# A nanobody against Drosophila PLK4

The target, from the fruit fly serine/threonine-protein kinase PLK4: GPMGQNIPIKRINVPEIGIATELSHGVVQVQFYDGSVVSVIPSMQGGGITYTQPNGTSTHFGKGDDLPFPVRDRVGQIPNIQLKLKTAPLLGS

The starting nanobody (VHH): QVQLQESGGGLVQPGGSLRLSCAASGSNFSLLTMGWYRQDPGKGRELVALITTGGSTKYAGSVKGRFTISRDNAKNTVYLEMSSLKPEDTAVYYCNAVLSVLDTYPLNFWGQGTQVTVSS

Predicted starting complex, target first:
């Protein structure tokens, strides 16, 4: 599309969880303390969830896919994290 | 991580009333869309009523005017007030919570169910 890069626009430390980043175009990415990463992709960007294990292996889950318990647990924390991101200052402002 | 506990089921005569309760824990209750479903043995669950985070409600046609769903965010509880009960309302009633992640991935959580029996 016409947007080029998907770059960080907000980043916060979430105690006991990890680092949350909001990217341009609305992707929310959380790097957990164990090194795993969850990315939640808004519907306008294709939707779904990407889970990256600490070893770098990534799996994509579409709408309606069952989530393995470790992934489901992590994904369930994201709505609260998104609330915290709403009040965070933009990076480079 | 959302945990749901139903209560309030039981045996009641036709025309009677019951109030079901569902206490939620493990997530911010104000982010949950709450609902009640019911199920006969060997059949799928059917929606009875739901209430959104903003308080909007929807009902199955068969219960409209007789059942009322409500929520108390201070107590993390959703209620189903059932009146003018009929034998066909007999079922296991399940509390449901939906936590939407962004706008794209709903997570569903279910209680263990509470039996409602309407019999003379």
């Amino acid at each position: 599309g016409p947007m080029g890069q998907n770059i960080p626009i907000k980043r916060i430390n979430v105690p006991e969880i990890g680092i949350a980043t909001e990217l341009s175009h609305g992707v929310v990415q959380v790097q957990f303390y164990d090194g795993s990463v969850v990315s939640v992709i808004p519907s306008m960007q294709g939707g779904g969830i990407t889970y990256t294990q600490p070893n770098g292996t990534s799996t994509h889950f579409g709408k309606g896919d069952d989530l393995p318990f470790p992934v489901r647990d992590r994904v369930g924390q994201i709505p609260n994290i998104q609330l915290k991101l709403k009040t965070a200052p933009l990076l480079g402002s | 991580q959302v945990q749901l506990q139903e209560s309030g089921g039981g045996l009641v005569q036709p025309g009677g009333s019951l109030r079901l309760s569902c206490a939620a824990s493990g997530s911010n209750f104000s982010l949950l869309t709450m609902g009640w479903y019911r199920q006969d043995p060997g059949k799928g669950r059917e929606l009875v009523a739901l209430i959104t985070t903003g308080g909007s409600t929807k009902y199955a046609g068969s219960v409209k005017g007789r059942f009322t769903i409500s929520r108390d965010n201070a107590k993390n509880t959703v209620y189903l007030e059932m009146s003018s009960l009929k034998p066909e309302d007999t079922a296991v009633y399940y509390c449901n919570a939906v936590l939407s992640v962004l706008d794209t991935y709903p997570l569903n959580f279910w209680g263990q169910g509470t039996q409602v029996t309407v019999s003379s």

The target site combined a helical face, running from Arg72 to Leu83, with hydrophobic strand residues (Val28, Val40, Ile49) and a loop from Ile41 to Gly48. The binder's CDR3 covered most of it, while CDR1 reached the helical face. Numbering is sequential along each chain, not by an antibody scheme.

All structures and binding effects described here were computed, not measured. Each variant was built from and compared with the reference, the best design up to that point.

## CDR3 and the helical face

T104S with N108R was flagged as a possible affinity gain and became the reference. Binder Ser104 kept threonine's hydrogen bond to the target's Ile41 backbone but made less contact with the loop, while Arg108 retained the backbone bond to target Arg72. The benefit may have been indirect, since binder Gln1 gained a hydrogen bond to target Asp73 and binder Leu107 settled against Arg72.

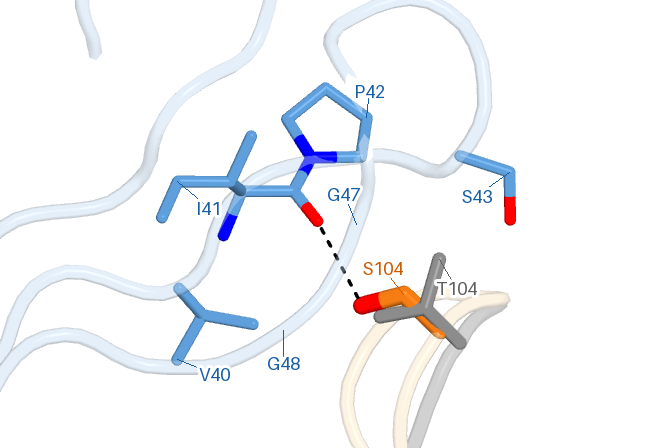
T104S beside target Ile41, Pro42 and Ser43, with the old side chain gray, the new one orange and target residues blue. In every panel, a dashed line is a polar contact in that particular model; only those that persist from model to model count as bonds in the text.

Next came L31P with L99N, which greatly worsened predicted binding. Binder Leu31 had rested on target Pro79, Asn80 and Leu83, and binder Leu99 on Gly76 and Pro79. The variant could not be placed reliably, perhaps because proline and polar asparagine made a poor cover for the surface around Pro79.

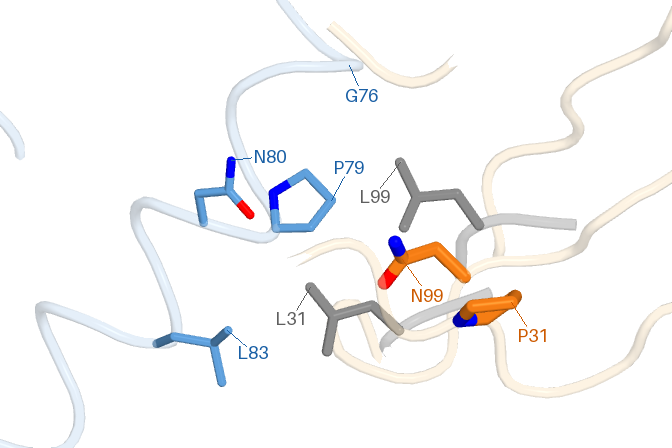
L31P and L99N with target Gly76, Pro79, Asn80 and Leu83.

Once V101F and L107M were made, the modelled interaction was severely undermined, and no dependable binding position emerged. Binder Val101 had nestled among target Val40, Val75, Ile78 and Pro79, with binder Leu107 against Arg72 and Val75. Phenylalanine may have been too large for valine's niche, though methionine could have contributed.

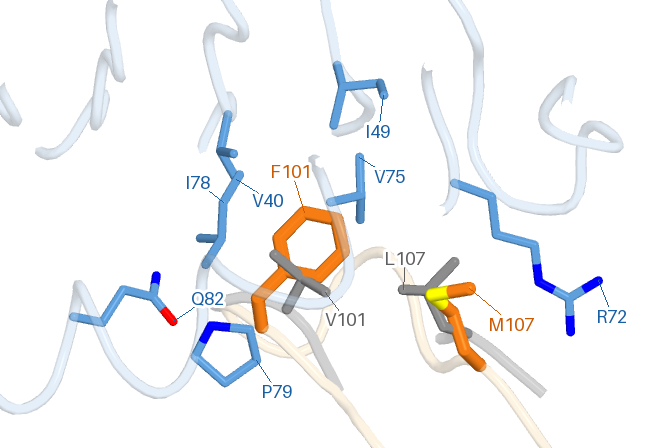
V101F and L107M with target Val40, Arg72, Val75, Ile78 and Pro79.

Assessed together, S100E and F109D outperformed the reference in the prediction and were carried forward. Binder Phe109 had lain against target Arg72, whereas Asp109 formed a salt bridge with it. Binder position 100 only grazed target Pro79 before and after, and Gln1 lost its hydrogen bond. Charge pairing was the likeliest explanation, although the swaps were not separated.

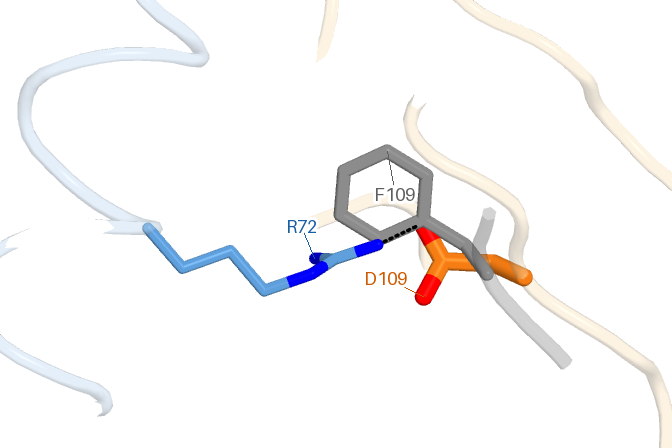
F109D beside target Arg72.

## The CDR3 tip and the CDR1 edge

The S104T and Y105L variant was expected to bind far more weakly than the reference. Binder Tyr105 had touched target Ile49, Lys63 and Leu67 and hydrogen-bonded to the Asp65 backbone, a bond leucine cannot make. Threonine could in principle have kept serine's bond to target Ile41, but the complex was too uncertain to show what either swap did.

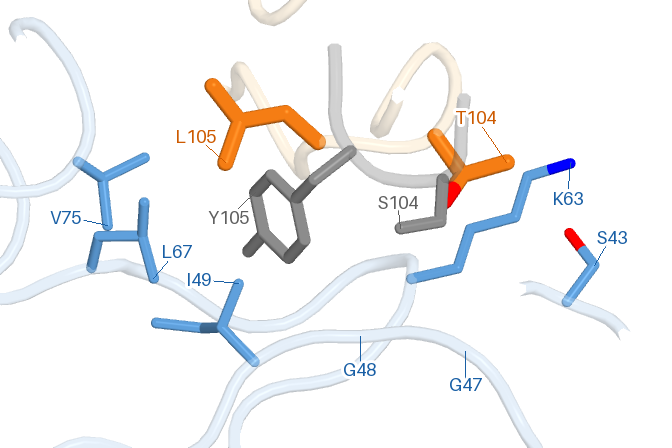
Y105L and S104T with target Ser43, Gly48, Ile49, Lys63 and Leu67.

Under N28Y and D103V, the computed interaction was strongly disfavoured, with no trustworthy placement. Binder Asn28 had only brushed target Asn80, but binder Asp103 had hydrogen-bonded to target Ser43, including its backbone. Valine has no polar side-chain atoms to do this, making it the more plausible cause.

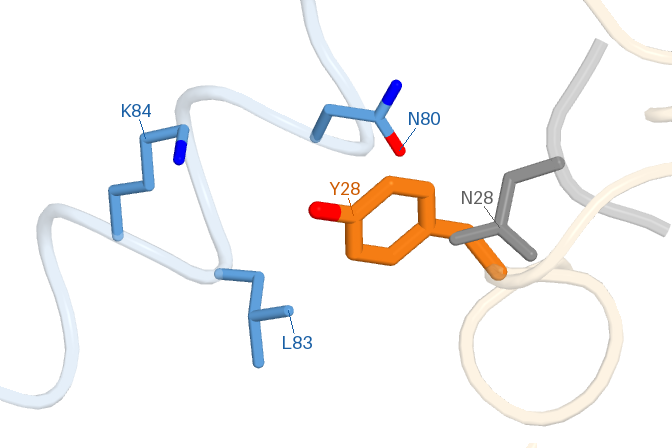
N28Y near target Asn80, Leu83 and Lys84.

L31I with D109Y was flagged as a possible affinity loss. Binder Leu31 had lain on target Pro79 and Leu83, whereas isoleucine, which branches closer to the backbone, scarcely reached Pro79. Binder Tyr109 traded the salt bridge for glancing contact with target Arg72 and Gly76. Either loss could have outweighed a new contact between binder Leu102 and target Gln82.

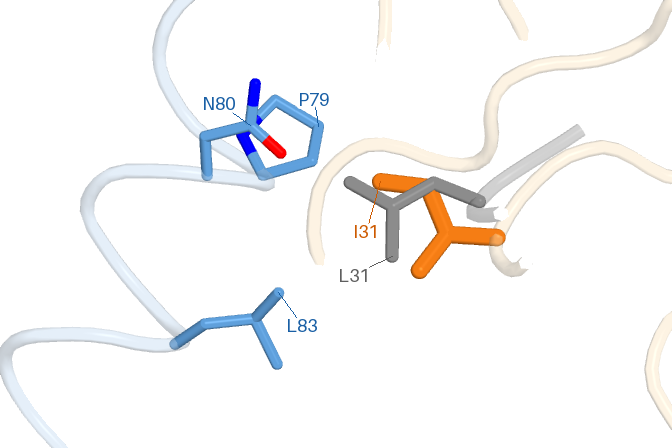
L31I with target Pro79, Asn80 and Leu83.

The next pair was L102W and S104F, which made predicted binding much worse and left the binder's position unresolved. Binder Leu102 had fitted against target Val40, Ile41 and Pro42, and binder Ser104 had hydrogen-bonded to the Ile41 backbone. Two large rings probably crowded this stretch.

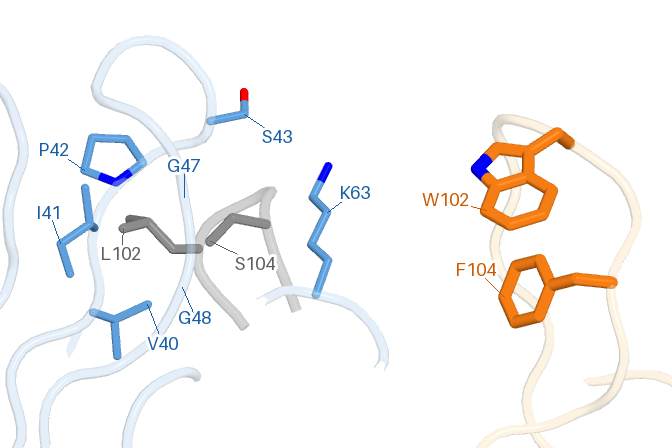
S104F and L102W, laid onto the earlier design's pose, with target Val40, Ile41, Pro42 and Ser43.

Once S104T and P106K were made, the modelled interaction was strengthened, and this variant became the reference. Binder Thr104 kept the bond to target Ile41 and added one to the Gly48 backbone, while binder Tyr105 shifted its backbone partner from target Asp65 to Phe61. Neither proline nor lysine at 106 touched the target consistently, so removing proline's rigid ring may have helped by letting CDR3 settle differently.

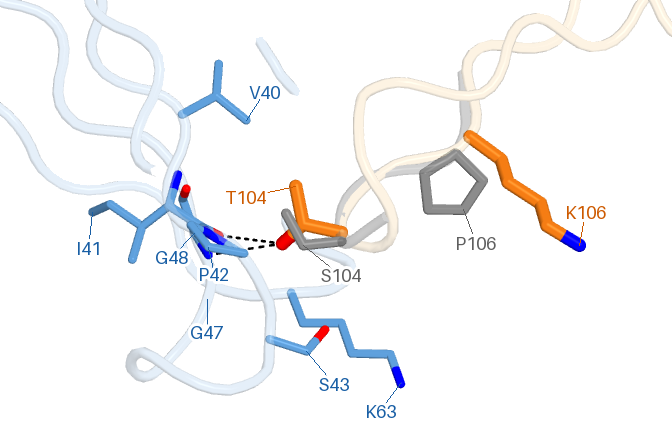
S104T and P106K with target Ile41, Ser43, Gly48 and Lys63.

Assessed as a pair, D103R and L107F underperformed the reference by a wide predicted margin, yielding no credible complex. Arginine put a long, positive side chain where binder Asp103 had bonded to target Ser43. Phenylalanine put a rigid ring where binder Leu107 had met target Arg72 and Val75. Either could have disrupted the fit.

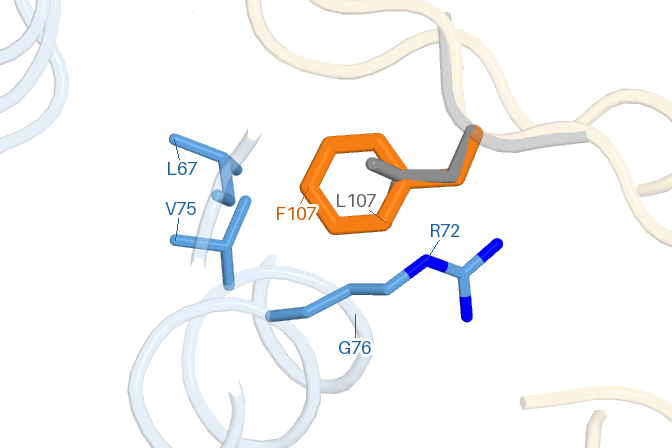
L107F, laid onto the earlier design's pose, with target Leu67, Arg72, Val75 and Gly76.

## The Ile49 patch and the flanking contacts

The Y105L variant was predicted to bind more strongly than the reference and replaced it. Binder Tyr105 had spread across target Gly48, Ile49, Gly62, Lys63 and Leu67, with backbone hydrogen bonds to Phe61 and Gly62. Leu105 kept only Ile49, but binder Thr104 exchanged its Gly48 hydrogen bond for close contact with target Val40 and Gly48, suggesting a snugger fit.

This design differed from the earlier S104T and Y105L variant only in having lysine rather than proline at 106. Leucine's predicted value therefore appeared to depend on a neighbour that made no lasting contact itself.

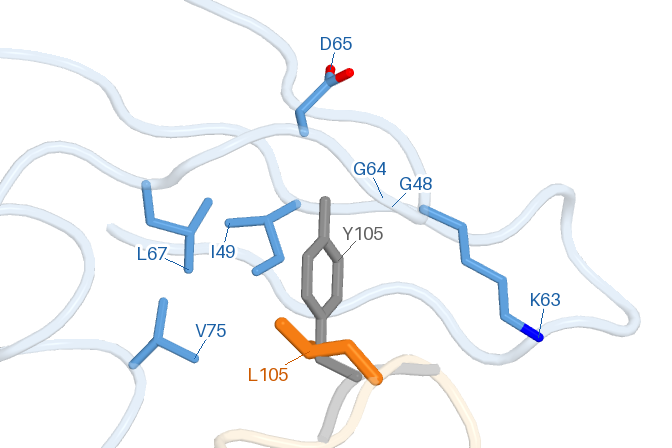
Y105L with target Gly48, Ile49, Lys63 and Leu67.

Under L105V, the computed interaction was disfavoured. Binder Val105 still touched target Ile49, but binder Thr104 lost its close fit against Val40 and Gly48, regaining the Gly48 hydrogen bond instead. Binder Asp103 also added a backbone bond to target Ser43. Those bonds apparently did not compensate for the shorter side chain and looser packing.

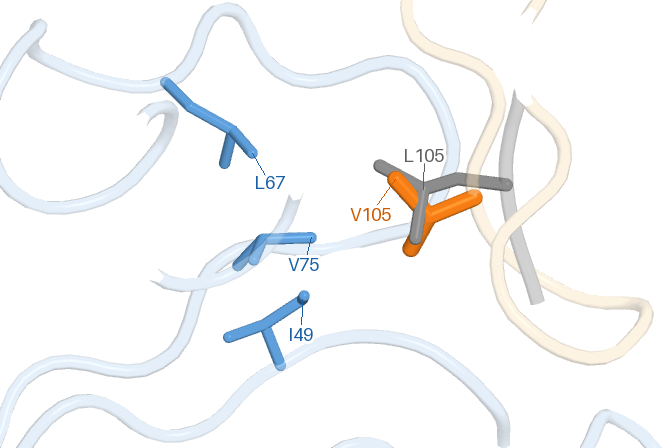
L105V with target Ile49, Leu67 and Val75.

L31I with L107F was flagged as a possible large affinity loss, and the binder could not be positioned with confidence. Binder Leu31 had covered target Pro79, Asn80 and Leu83, and binder Leu107 had met Arg72 and Val75. L31I had previously appeared in a variant that still docked, which cast more suspicion on the ring at 107, without isolating it.

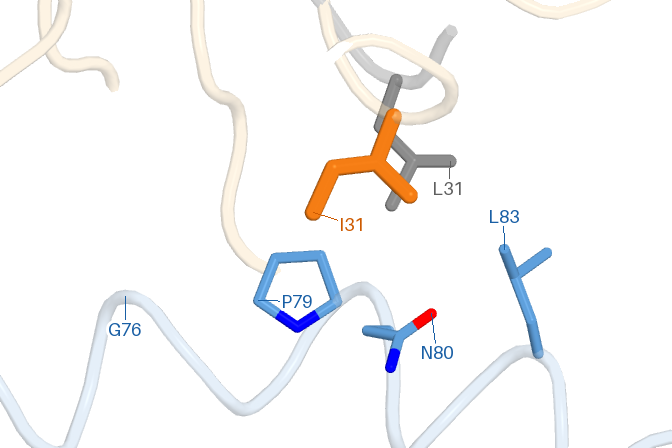
L31I with target Gly76, Pro79, Asn80 and Leu83.

Next were D103L and R108Q, which sharply worsened predicted binding. Binder Gln108 preserved the backbone bond to target Arg72, but binder Leu103 lost aspartate's hydrogen bonds and hardly reached target Ser43. Binder Thr104 also lost contact with target Val40 and Gly48. This pattern suggested that Asp103 had been anchoring the CDR3 tip.

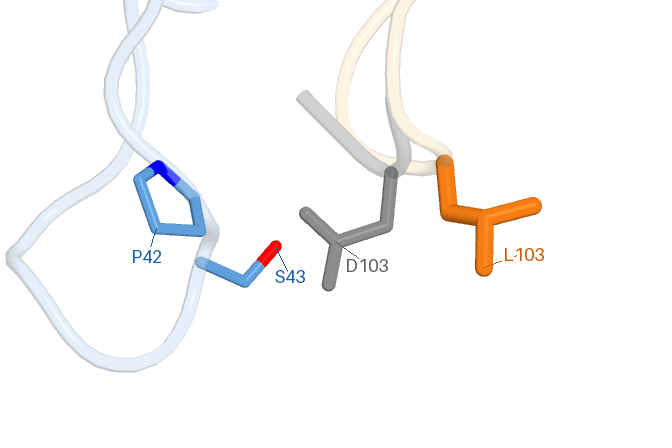
D103L beside target Pro42 and Ser43.

Once L31V and L107Y were made, the modelled interaction was badly undermined, leaving no reliable structure. Valine offered less reach than binder Leu31 toward target Pro79, Asn80 and Leu83. Tyrosine added bulk where binder Leu107 had fitted against target Arg72 and Val75. The effects could not be separated.

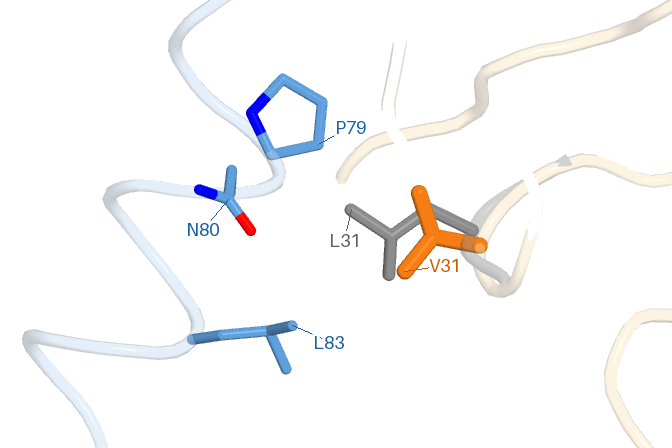
L31V, laid onto the earlier design's pose, with target Pro79, Asn80 and Leu83.

## The Ile41–Gly48 loop

Assessed together, D103E and T104Y underperformed the reference in the prediction. Binder Glu103 kept the charge but lost the hydrogen bonds to target Ser43, perhaps through its extra length. Binder Tyr104 bonded to the target's Ile41 and Gly48 backbones and reached Lys63, yet gave up Val40. Binder Val101 also lost target Val40, and binder Leu102 lost Val28 and Gln82, so the new loop contacts seemed to come at the expense of hydrophobic ones.

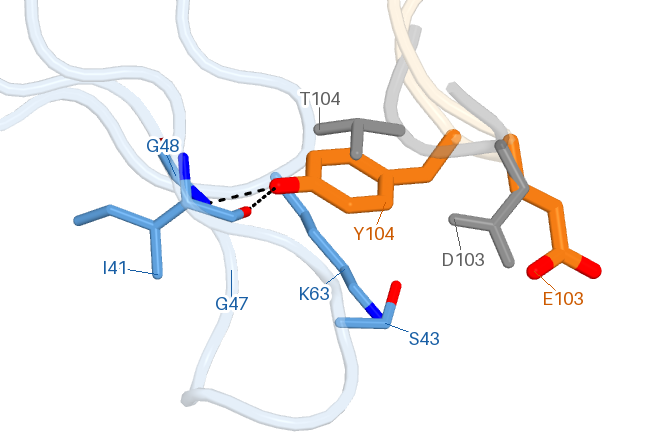
T104Y and D103E, with the old binder laid onto the new pose, near target Ile41, Ser43, Gly48 and Lys63.

The T104F variant was expected to bind more weakly than the reference. Binder Phe104 still touched target Val40 and Gly48 but lacked threonine's hydrogen bond to the Ile41 backbone. Binder Leu102 lost target Val28 and binder Leu105 lost Ile49, suggesting that the ring also displaced its neighbours.

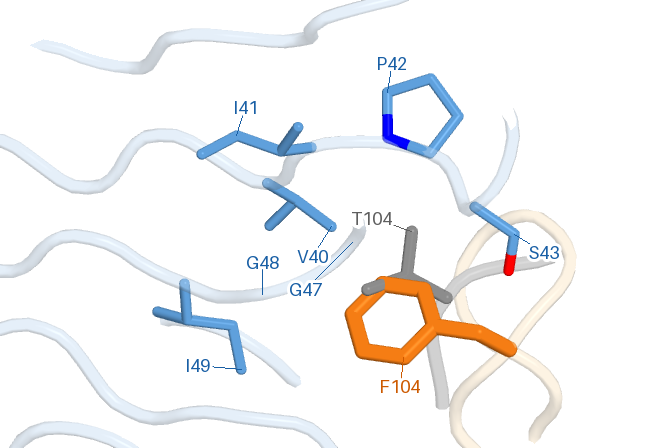
T104F with target Val40, Ile41, Gly48 and Ile49.

## The whole interface

The best design overall came from the single Y105L swap: QVQLQESGGGLVQPGGSLRLSCAASGSNFSLLTMGWYRQDPGKGRELVALITTGGSTKYAGSVKGRFTISRDNAKNTVYLEMSSLKPEDTAVYYCNAVLEVLDTLKLRDWGQGTQVTVSS

It carried S100E, Y105L, P106K, N108R and F109D, with position 104 back to threonine. Its predicted binding was far better than the starting design's, and its interface was modelled with confidence.

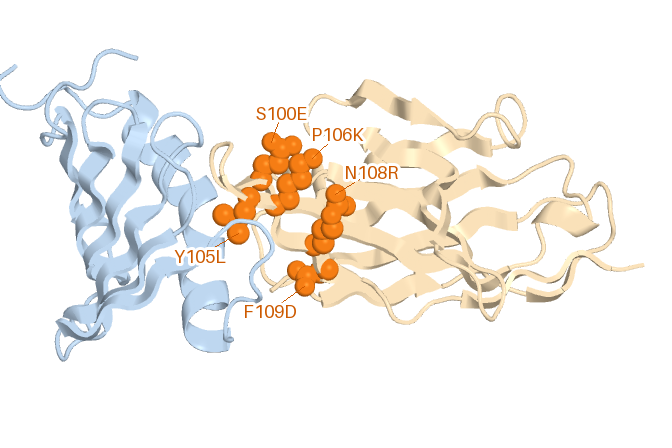
The final complex, with the target pale blue, the binder pale orange and side chains that differ from the start as orange spheres.

The predictions favoured aliphatic side chains of modest size across the hydrophobic centre. Binder Leu31 and Leu99 covered target Pro79, Val101 sat between Val40 and the helical face, Leu102 met Val28 and Pro42, and Leu107 lay on Arg72 and Val75. Against target Ile49, leucine at binder position 105 was preferred to tyrosine or valine, with lysine rather than proline at 106.

Around that centre, they favoured short polar side chains: binder Asp103 for target Ser43, Thr104 for the Ile41 backbone, and Asp109 for the charge of Arg72. Binder Arg108 held Arg72 through its backbone, and Asn28 hydrogen-bonded to target Asn80.

They argued against aromatic rings at binder positions 101, 102, 104 and 107, and against replacing Leu31 or Asp103 even with similar residues, although most of that evidence came from paired swaps. On this target, the predictions favoured a closely fitted CDR3 over larger side chains that reached more of the surface.